The target is a HigB family toxin from an unclassified Bradyrhizobium, the toxin half of a type II toxin-antitoxin system; the sequence shown may be just one domain of it. The binder is a nanobody, a single antibody domain that reaches its target mainly through three loops, CDR1, CDR2 and CDR3. Every structure here, and every gain, loss or tie in binding, is a computed estimate and not a laboratory measurement.

Target sequence: MRIHGHGLMQKFWTNFPDAEKSLRAWFYEAKAASWNMPAELKAHYRHASILKRGRAVFNICGNKYRLVVHINYDAGIVLIGWLGTHADYDNISAEQI

Starting binder sequence: QVQLVESGGGLVQPGGSLRLSCVASGFTFSPYTINWFRQAPGKEREFVAGVQLDVDLTYYADSVKGRFTVSRDDAKNTVYLQMNSLKPEDTGVYYCKRGDDSRGPALWGQGTQVTVSS

The predicted pose of the binder on its target:
Amino acid sequence: MRIHGHGLMQKFWTNFPDAEKSLRAWFYEAKAASWNMPAELKAHYRHASILKRGRAVFNICGNKYRLVVHINYDAGIVLIGWLGTHADYDNISAEQI
Amino acid sequence: QVQLVESGGGLVQPGGSLRLSCVASGFTFSPYTINWFRQAPGKEREFVAGVQLDVDLTYYADSVKGRFTVSRDDAKNTVYLQMNSLKPEDTGVYYCKRGDDSRGPALWGQGTQVTVSS
């Protein structure tokens, strides 16, 4: 996949340094992946949540952080839309981001 | 009753411009993703450009970056593809598609022919 919004990751781990290794691992795995449909993403990341309208939610550092992305499966593009703690995630609507 | 209709195709000289339209009827295409594809004779259909309307995010294939622009008119339920600096390699049938996370049949338009030739 082609990844956009990379600056959000860098900004996030500046404030949460323990996230850096896990976010870098996710980035390289997603960049090397070719997800053509939500089922392929879910097979790769079994604990990811598939949301409507091309959104997906990943767990980072176990249950500590949430990564929300927008995916255009037709274009092979992932846009990083939101990063935060699981507590912050409980206060947003990921389908609205 | 739900459909997408493309228009604005035609014959143009190299270096010319065209604007394609994709009109949705039977649904409001915000908050959907609308993708443009093209297909040259004997080739597979390829992604060209798209927009995720609810977050106003646009995407372009590398072969069209800087030349093509996606725009929208929400009042007309329409997405546009502005194609500038056209090349013979841009020749093909252009389709719009309602892209979503659905695993069911995609919603496609009928296509509009674009021919770039001297």
């Amino acid at each position: 996949m082609r990844i956009h919004g990379h600056g959000l990751m860098q900004k996030f781990w500046t404030n949460f340094p323990d996230a850096e290794k896990s976010l870098r691992a996710w980035f390289y795995e997603a960049k090397a992946a070719s997800w053509n449909m939500p089922a392929e993403l879910k097979a790769h990341y079994r604990h990811a949540s598939i949301l409507k309208r091309g959104r997906a939610v990943f767990n980072i550092c176990g249950n500590k952080y949430r990564l929300v992305v927008h995916i255009n499966y037709d274009a092979g593009i992932v846009l990083i839309g939101w990063l935060g703690t699981h507590a912050d995630y409980d206060n947003i609507s990921a389908e609205q981001i | 009753q739900v459909q997408l209709v493309e228009s604005g195709g035609g014959l143009v000289q190299p270096g010319g411009s065209l604007r394609l339209s994709c009109v949705a009827s039977g649904f409001t295409f915000s908050p959907y993703t609308i993708n443009w594809f093209r297909q040259a004779p004997g080739k597979e259909r390829e992604f060209v450009a798209g927009v995720q309307l609810d977050v106003d995010l646009t995407y372009y294939a590398d072969s069209v970056k800087g030349r093509f622009t996606v725009s929208r008119d929400d009042a007309k339920n329409t997405v546009y593809l502005q194609m500038n600096s056209l090349k013979p390699e841009d020749t093909g049938v252009y389709y719009c598609k309602r892209g979503d996370d659905s695993r069911g049949p995609a919603l496609w338009g009928q296509g509009t022919q674009v021919t770039v030739s001297s």

Residues are numbered sequentially along each chain as shown, not by an antibody numbering scheme.

Look at the target's site first. It is rich in positive charge, with R2, K52, R53 and R55 all close by. Among them sits one acidic residue, D74. Next to these lie H4, H70 and N72, which can hydrogen-bond, and a greasy patch made of A75, I77, L79 and I97.

Now lay the starting binder over it. In CDR1, P31 packs on the target's R53, and N35 hydrogen-bonds to the target's N72 and D74. In CDR2, D54 forms a salt bridge with R55, Q52 hydrogen-bonds to the backbone of R53, V55 packs on H70, L57 on L79, and Y59 on N72 and I77. In CDR3, K97 pairs with D74 and D101 packs on K52. The framework helps too: F37 and F47 pack around D74, and D62 forms a salt bridge with R2. One feature is awkward, since the binder's K65 sits near R2 and both are positive. This design is the first baseline. For each mutant below, try to predict the outcome before reading on.

The first mutant carries P31->S in CDR1. The proline packs on the target's R53. Scoring P31->S suggests better binding to the target, so the mutant becomes the baseline. S31 still packs on R53, so the contact list doesn't account for the gain. One possibility is that serine, being small and polar, is simply more at ease beside a charged arginine.

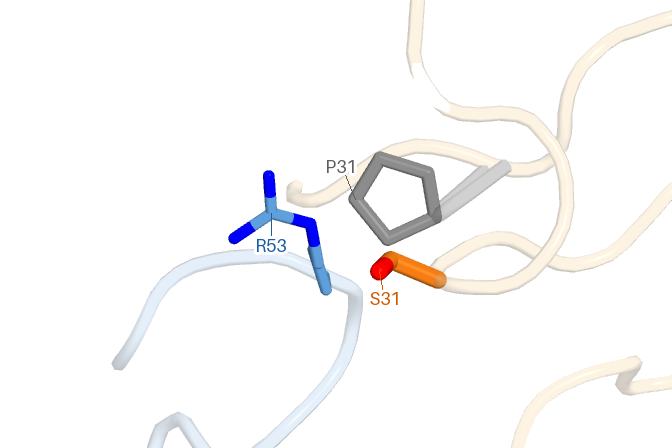
Close-up of P31->S, with the old side chain in gray, the new one in orange and the target's R53 in blue. Throughout, dashed lines are the polar contacts of just the one model drawn; only those that persist from model to model count as bonds in the text.

The next mutant joins two CDR1 mutations, Y32->E + N35->L. Y32 has no steady contact with the target, while N35 hydrogen-bonds to N72 and D74 and packs on D74. Against the target, the pair makes for a far worse binder by prediction, and the baseline stays. The model doesn't settle on a reliable pose, so there are no new contacts to read. Leucine can't hydrogen-bond through its side chain, which probably hurts, but the two mutations come together and their shares can't be separated.

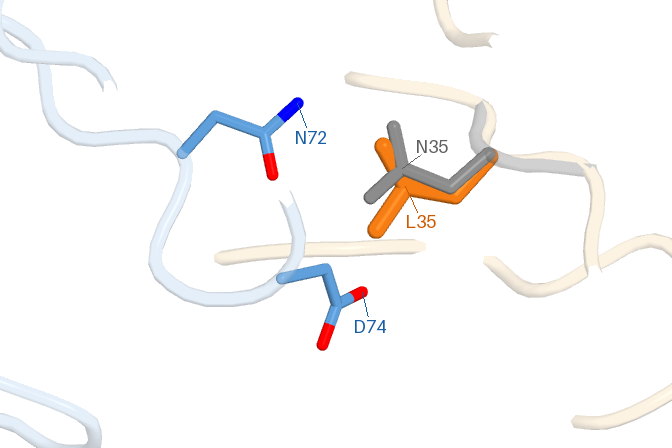
Close-up of N35->L laid onto the baseline's pose, with the target's N72 and D74.

K97->W is in CDR3. The lysine packs on the target's D74 and forms a salt bridge with it. The model suggests that K97->W leaves affinity for the target far lower than before, and the baseline is kept. Again the predicted pose is too uncertain to interpret. Tryptophan is large and neutral, so it can't replace the charge pairing with D74, and that is the likely reason.

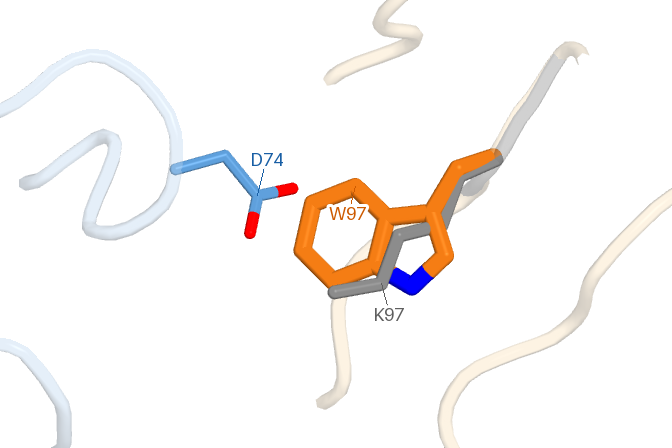
Close-up of K97->W laid onto the baseline's pose, with the target's D74.

Next comes N35->R + V55->D, one mutation in CDR1 and one in CDR2. N35 holds its hydrogen bonds to N72 and D74, and V55 makes only light contact with H70. Scoring the pair suggests far poorer binding to the target, and the baseline is unchanged. No trustworthy pose comes back. An arginine near D74 might look attractive on charge alone, but it is much bulkier than asparagine and may not fit where N35 sits. As V55 changes too, the blame can't be assigned.

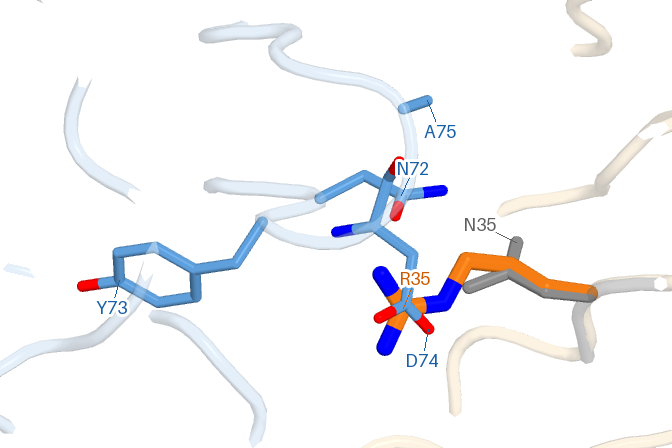
Close-up of N35->R laid onto the baseline's pose, with the target's N72, Y73, D74 and A75.

The following mutant has S31->P + A106->P. S31, in CDR1, packs on R53, and A106, in CDR3, has no steady contact with the target. Against the target, this pair makes for a worse binder by prediction, so the baseline stands. P31 packs on R53 just as S31 does, and P106 touches nothing on the target. The contacts don't explain the loss, and this mutant alone can't say which proline matters.

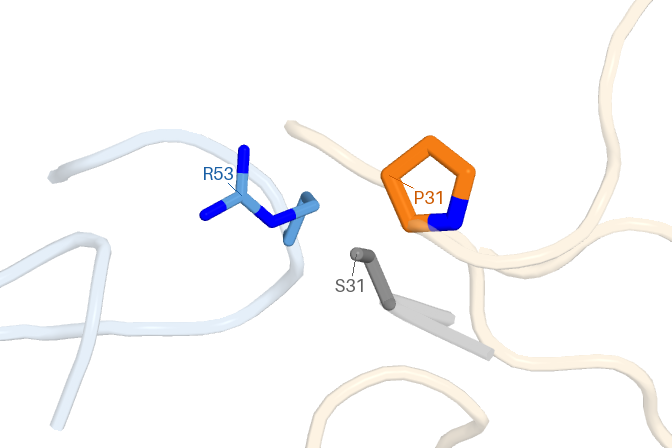
Close-up of S31->P, with the target's R53.

Y32->W swaps one CDR1 aromatic for a larger one. Y32 makes no steady contact with the target. The model suggests that Y32->W leaves affinity for the target higher than before, and this mutant becomes the baseline. W32 doesn't touch the target either. The new contacts are in CDR3, where D100 packs on the target's P38, D101 hydrogen-bonds to the backbone of R53, and S102 packs on I50. Perhaps the larger ring helps to support the binder's own loops, though the contacts can't prove it.

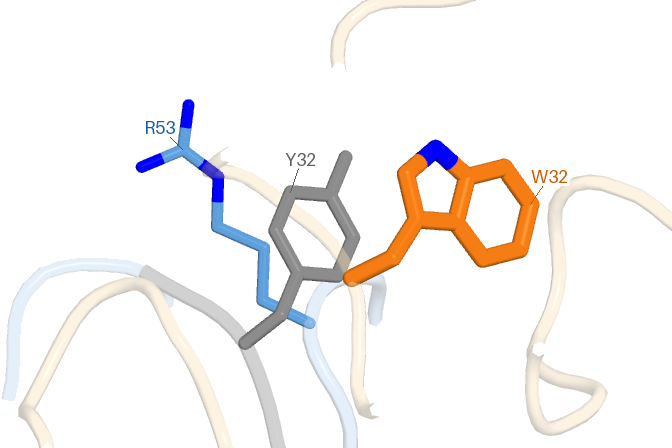
Close-up of Y32->W, with the target's R53.

Now take Y59->K + D101->G. Y59, in CDR2, packs on N72, A75 and I77. D101, in CDR3, packs on K52 and hydrogen-bonds to the backbone of R53. Scoring the pair suggests far poorer binding to the target, and the baseline remains. The pose can't be trusted, so the new contacts are unknown. The pair removes an aromatic ring from a greasy patch and an acid from a positive neighbourhood. Either loss could plausibly hurt, and the result doesn't separate them.

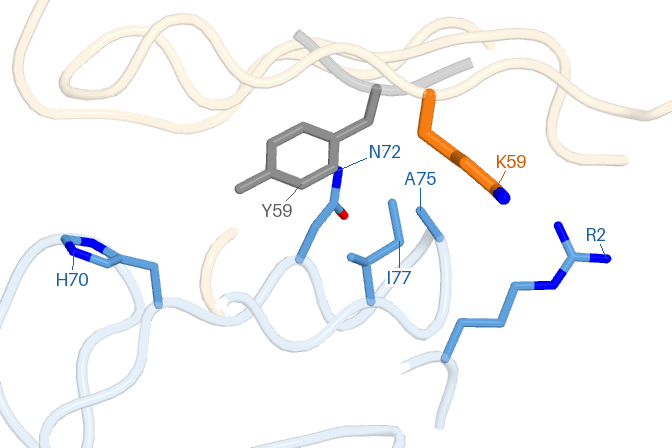
Close-up of Y59->K, with the target's R2, H70, N72, A75 and I77.

S31->P now appears alone, on a baseline that carries W32. S31 packs on R53. Against the target, S31->P makes for a far worse binder by prediction, and the baseline keeps serine. P31 still packs on R53, but contacts disappear in CDR3: K97 no longer packs on D74, D100 no longer packs on P38, and S102 no longer packs on I50. The local contact doesn't explain this. Proline is the most rigid residue, so it may be shifting the binder's loops, but that is only an inference.

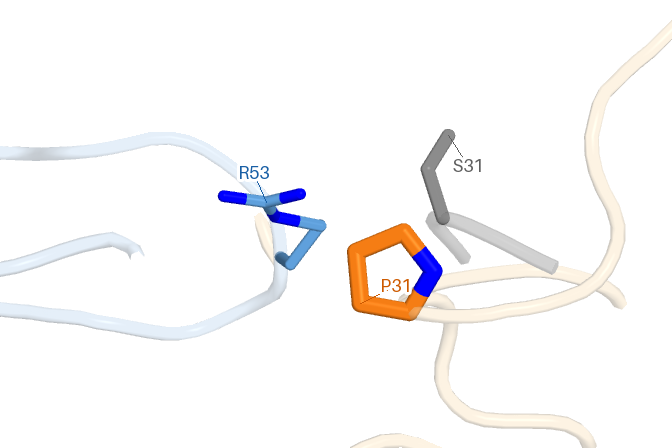
Close-up of S31->P in the W32 baseline, with the target's R53.

The next mutant carries L57->Y + G99->P. L57, in CDR2, packs on H70 and L79, and G99, in CDR3, has no steady contact with the target. The model suggests that the pair leaves affinity for the target higher than before, and it becomes the baseline. Y57 now hydrogen-bonds to H4 and still packs on L79, while P99 just grazes D74. There are costs: S31 and D54 stop packing on R53, N35 stops packing on D74, and the binder's R103 comes close to R53, like charge facing like. Tyrosine is both greasy and polar, which plausibly suits a spot between L79 and H4, but G99->P may contribute as well.

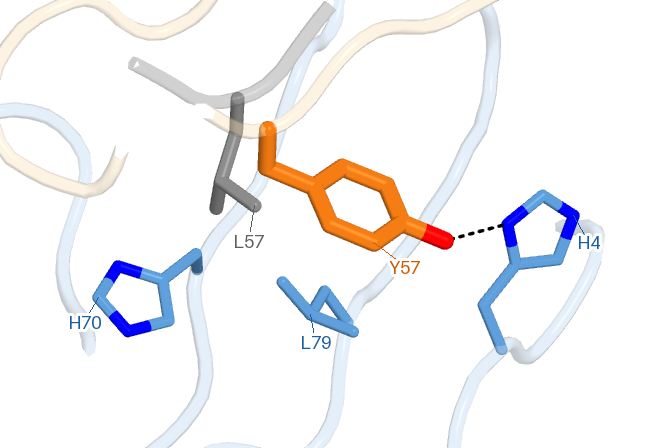
Close-up of L57->Y, with the target's H4, H70 and L79.

S31->P is tried on this new baseline, where S31 makes only slight contact with R53. Scoring S31->P suggests poorer binding to the target, so serine stays in the baseline. P31 actually packs on R53 more firmly than S31 does, yet the prediction falls. This contact is evidently a poor guide to what position 31 contributes, and the contacts offer no better explanation.

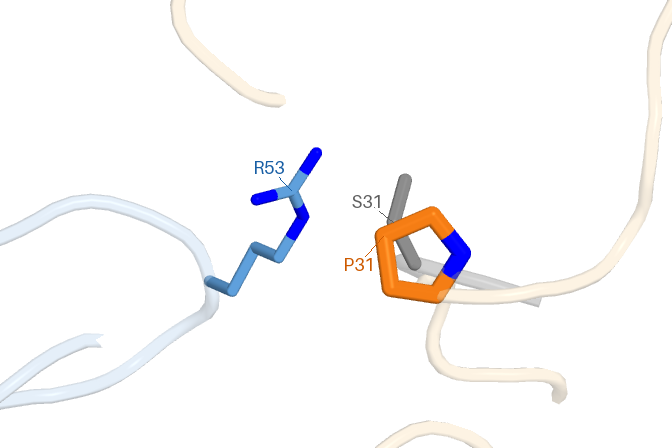
Close-up of S31->P in the baseline carrying Y57 and P99, with the target's R53.

D54->Y is in CDR2, where the aspartate forms a salt bridge with the target's R55. Against the target, D54->Y makes for a far worse binder by prediction, and the baseline is retained. The model gives no dependable pose. Tyrosine has no negative charge to offer R55, which is the simplest likely reason.

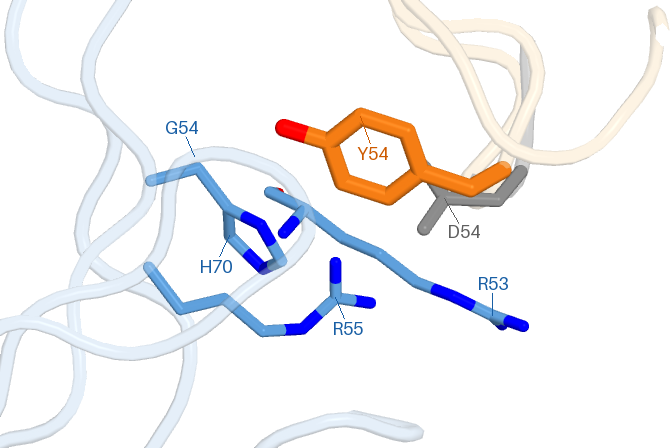
Close-up of D54->Y laid onto the baseline's pose, with the target's R53, G54, R55 and H70.

N35->S is a single mutation in CDR1, at the residue that hydrogen-bonds to N72 and D74. The model suggests that N35->S leaves affinity for the target far lower than before, and the baseline holds. The pose is again too unsure to read. Serine is polar, but it is shorter than asparagine and may not satisfy both partners. Here, no second mutation shares the blame.

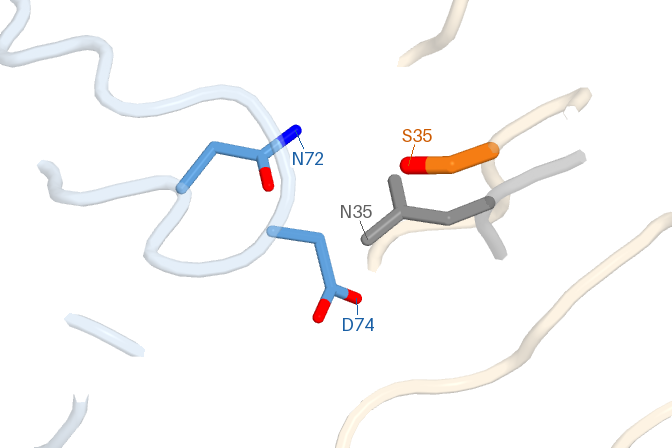
Close-up of N35->S, with the target's N72 and D74.

Next is a CDR2 pair, Y57->Q + Y59->F. Y57 hydrogen-bonds to H4 and packs on L79, and Y59 packs on N72, A75 and I77. Scoring the pair suggests far poorer binding to the target, and the baseline stays. This time the contacts are readable. Q57 packs on H70 and L79 but has no hydrogen bond to H4. F59 packs on H70, N72 and I77 but not on A75, and Q52 stops packing on H70. The lost bond to H4 may well matter, though the pair leaves the shares open.

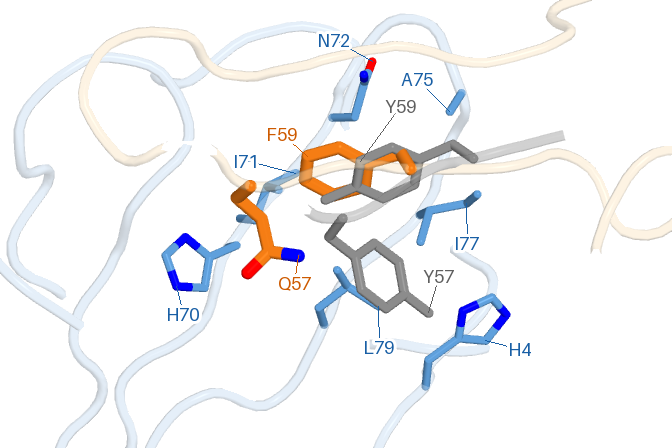
Close-up of Y57->Q and Y59->F, with the target's H4, H70, I71, N72, A75, I77 and L79.

W32->Y returns tyrosine to position 32 in CDR1, where W32 has no steady contact with the target. Against the target, W32->Y makes for an essentially unchanged binder by prediction, and the baseline keeps its tryptophan. Y32 doesn't touch the target either. The earlier benefit of tryptophan came before Y57 and P99 were present, so its value seems to depend on the rest of the binder.

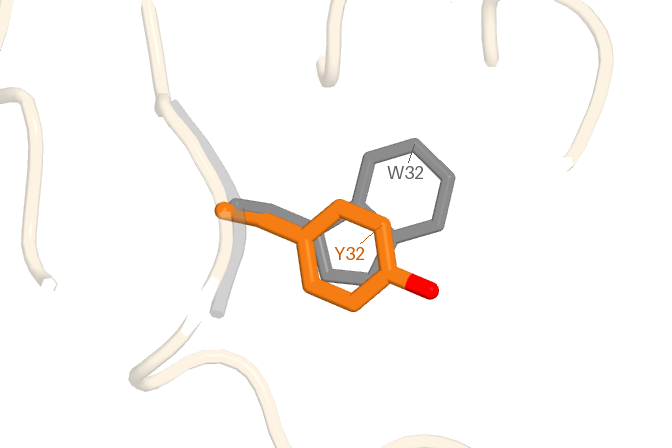
Close-up of W32->Y, where no target residue is close enough to be drawn.

Y57->V tests position 57 alone. Y57 hydrogen-bonds to H4 and packs on L79. The model suggests that Y57->V leaves affinity for the target far lower than before, and the baseline keeps its tyrosine. V57 still packs on L79, but the bond to H4 is gone, and Y59 no longer packs on A75. D54 even gains packing and a salt bridge with R53, which doesn't make up for the loss. Valine is smaller and has no polar group for H4, the probable cause.

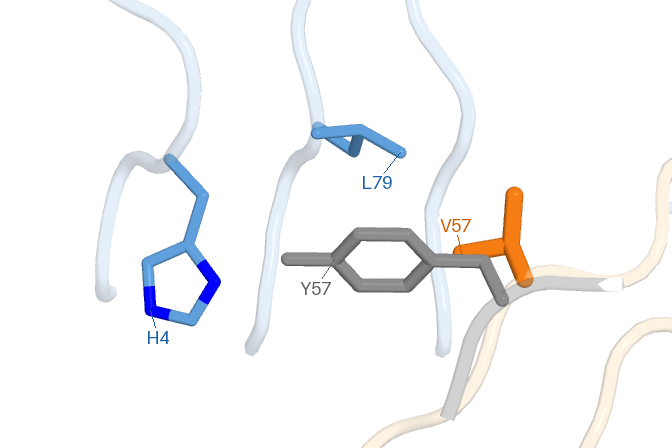
Close-up of Y57->V, with the target's H4 and L79.

D54->W places another aromatic in CDR2, where D54 forms its salt bridge with R55. Scoring D54->W suggests far poorer binding to the target, and the baseline is unaltered. There is no reliable pose here. Like tyrosine, tryptophan lacks the negative charge, so the same inference fits both.

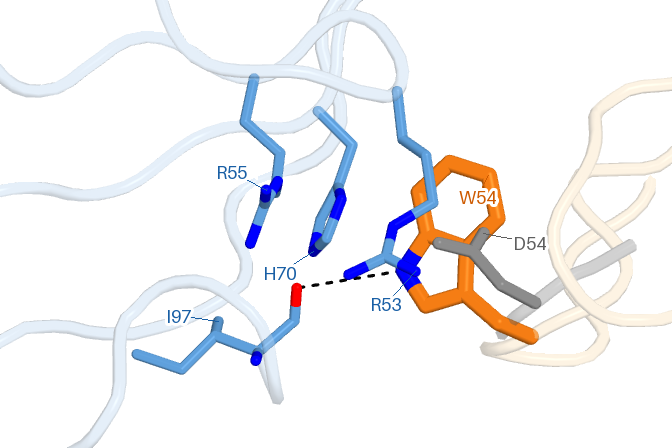
Close-up of D54->W, with the target's R53, R55, H70 and I97.

V55->I makes a small enlargement in CDR2, where V55 packs on H70. Against the target, V55->I makes for a better binder by prediction, and it becomes the baseline. I55 packs on H70 as well, so the list of partners is the same. Isoleucine is slightly larger and just as greasy, and may fill the space a little better.

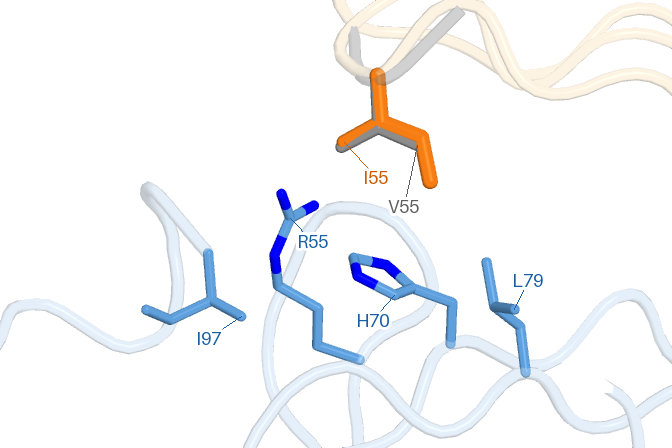
Close-up of V55->I, with the target's R55, H70, L79 and I97.

That baseline is the overall best. It differs from the start by P31->S, Y32->W, V55->I, L57->Y and G99->P, and it is predicted to bind far better than the starting design.

Final binder sequence: QVQLVESGGGLVQPGGSLRLSCVASGFTFSSWTINWFRQAPGKEREFVAGVQLDIDYTYYADSVKGRFTVSRDDAKNTVYLQMNSLKPEDTGVYYCKRPDDSRGPALWGQGTQVTVSS

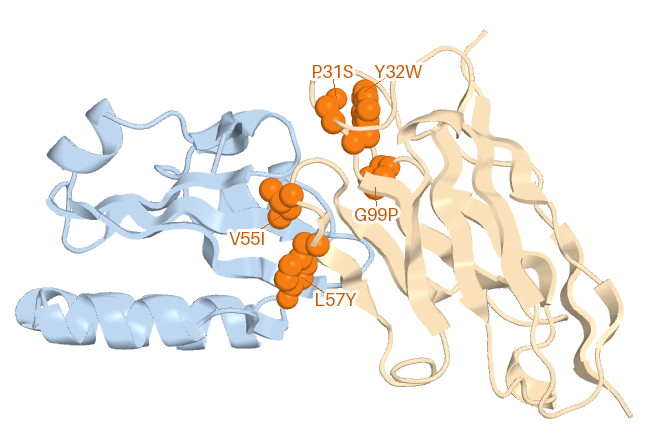
The whole final complex, with the target in pale blue, the binder in pale orange, and the side chains that differ from the start as orange spheres.

What, then, does this target want from a binder? The predictions favor matching its charges first. D54 pairs with R53 and R55 in the final model, and both neutral aromatics tried there are predicted to be far worse, so keep a negative charge. K97 answers D74, and the one replacement tried, tryptophan, fares badly, so keep a positive charge. D62 pairs with R2 but was never varied, so its value rests on the contact alone. On general grounds, avoid pointing further positive charge at the target's arginines.

At position 35, keep asparagine, which hydrogen-bonds to N72 and D74. Serine alone is predicted to be far worse, and leucine and arginine also fail, though each came with a second mutation. At position 57, the predictions favor tyrosine, which combines a hydrogen bond to H4 with packing on L79. Valine alone loses heavily, and glutamine does so in a pair. At position 55, choose a greasy side chain against H70, with isoleucine ahead of valine; aspartate was tried only in a losing pair. At position 59, tyrosine covers N72, A75 and I77, but its replacements were never tested alone, so hold that advice more loosely.

Two positions teach caution. Serine beats proline at 31 in every comparison, although both touch R53. At 32, tryptophan helps in one baseline and merely ties with tyrosine in a later one, without touching the target in either. The separate effect of P99 remains unknown. So read the contacts first, but don't expect them to explain everything.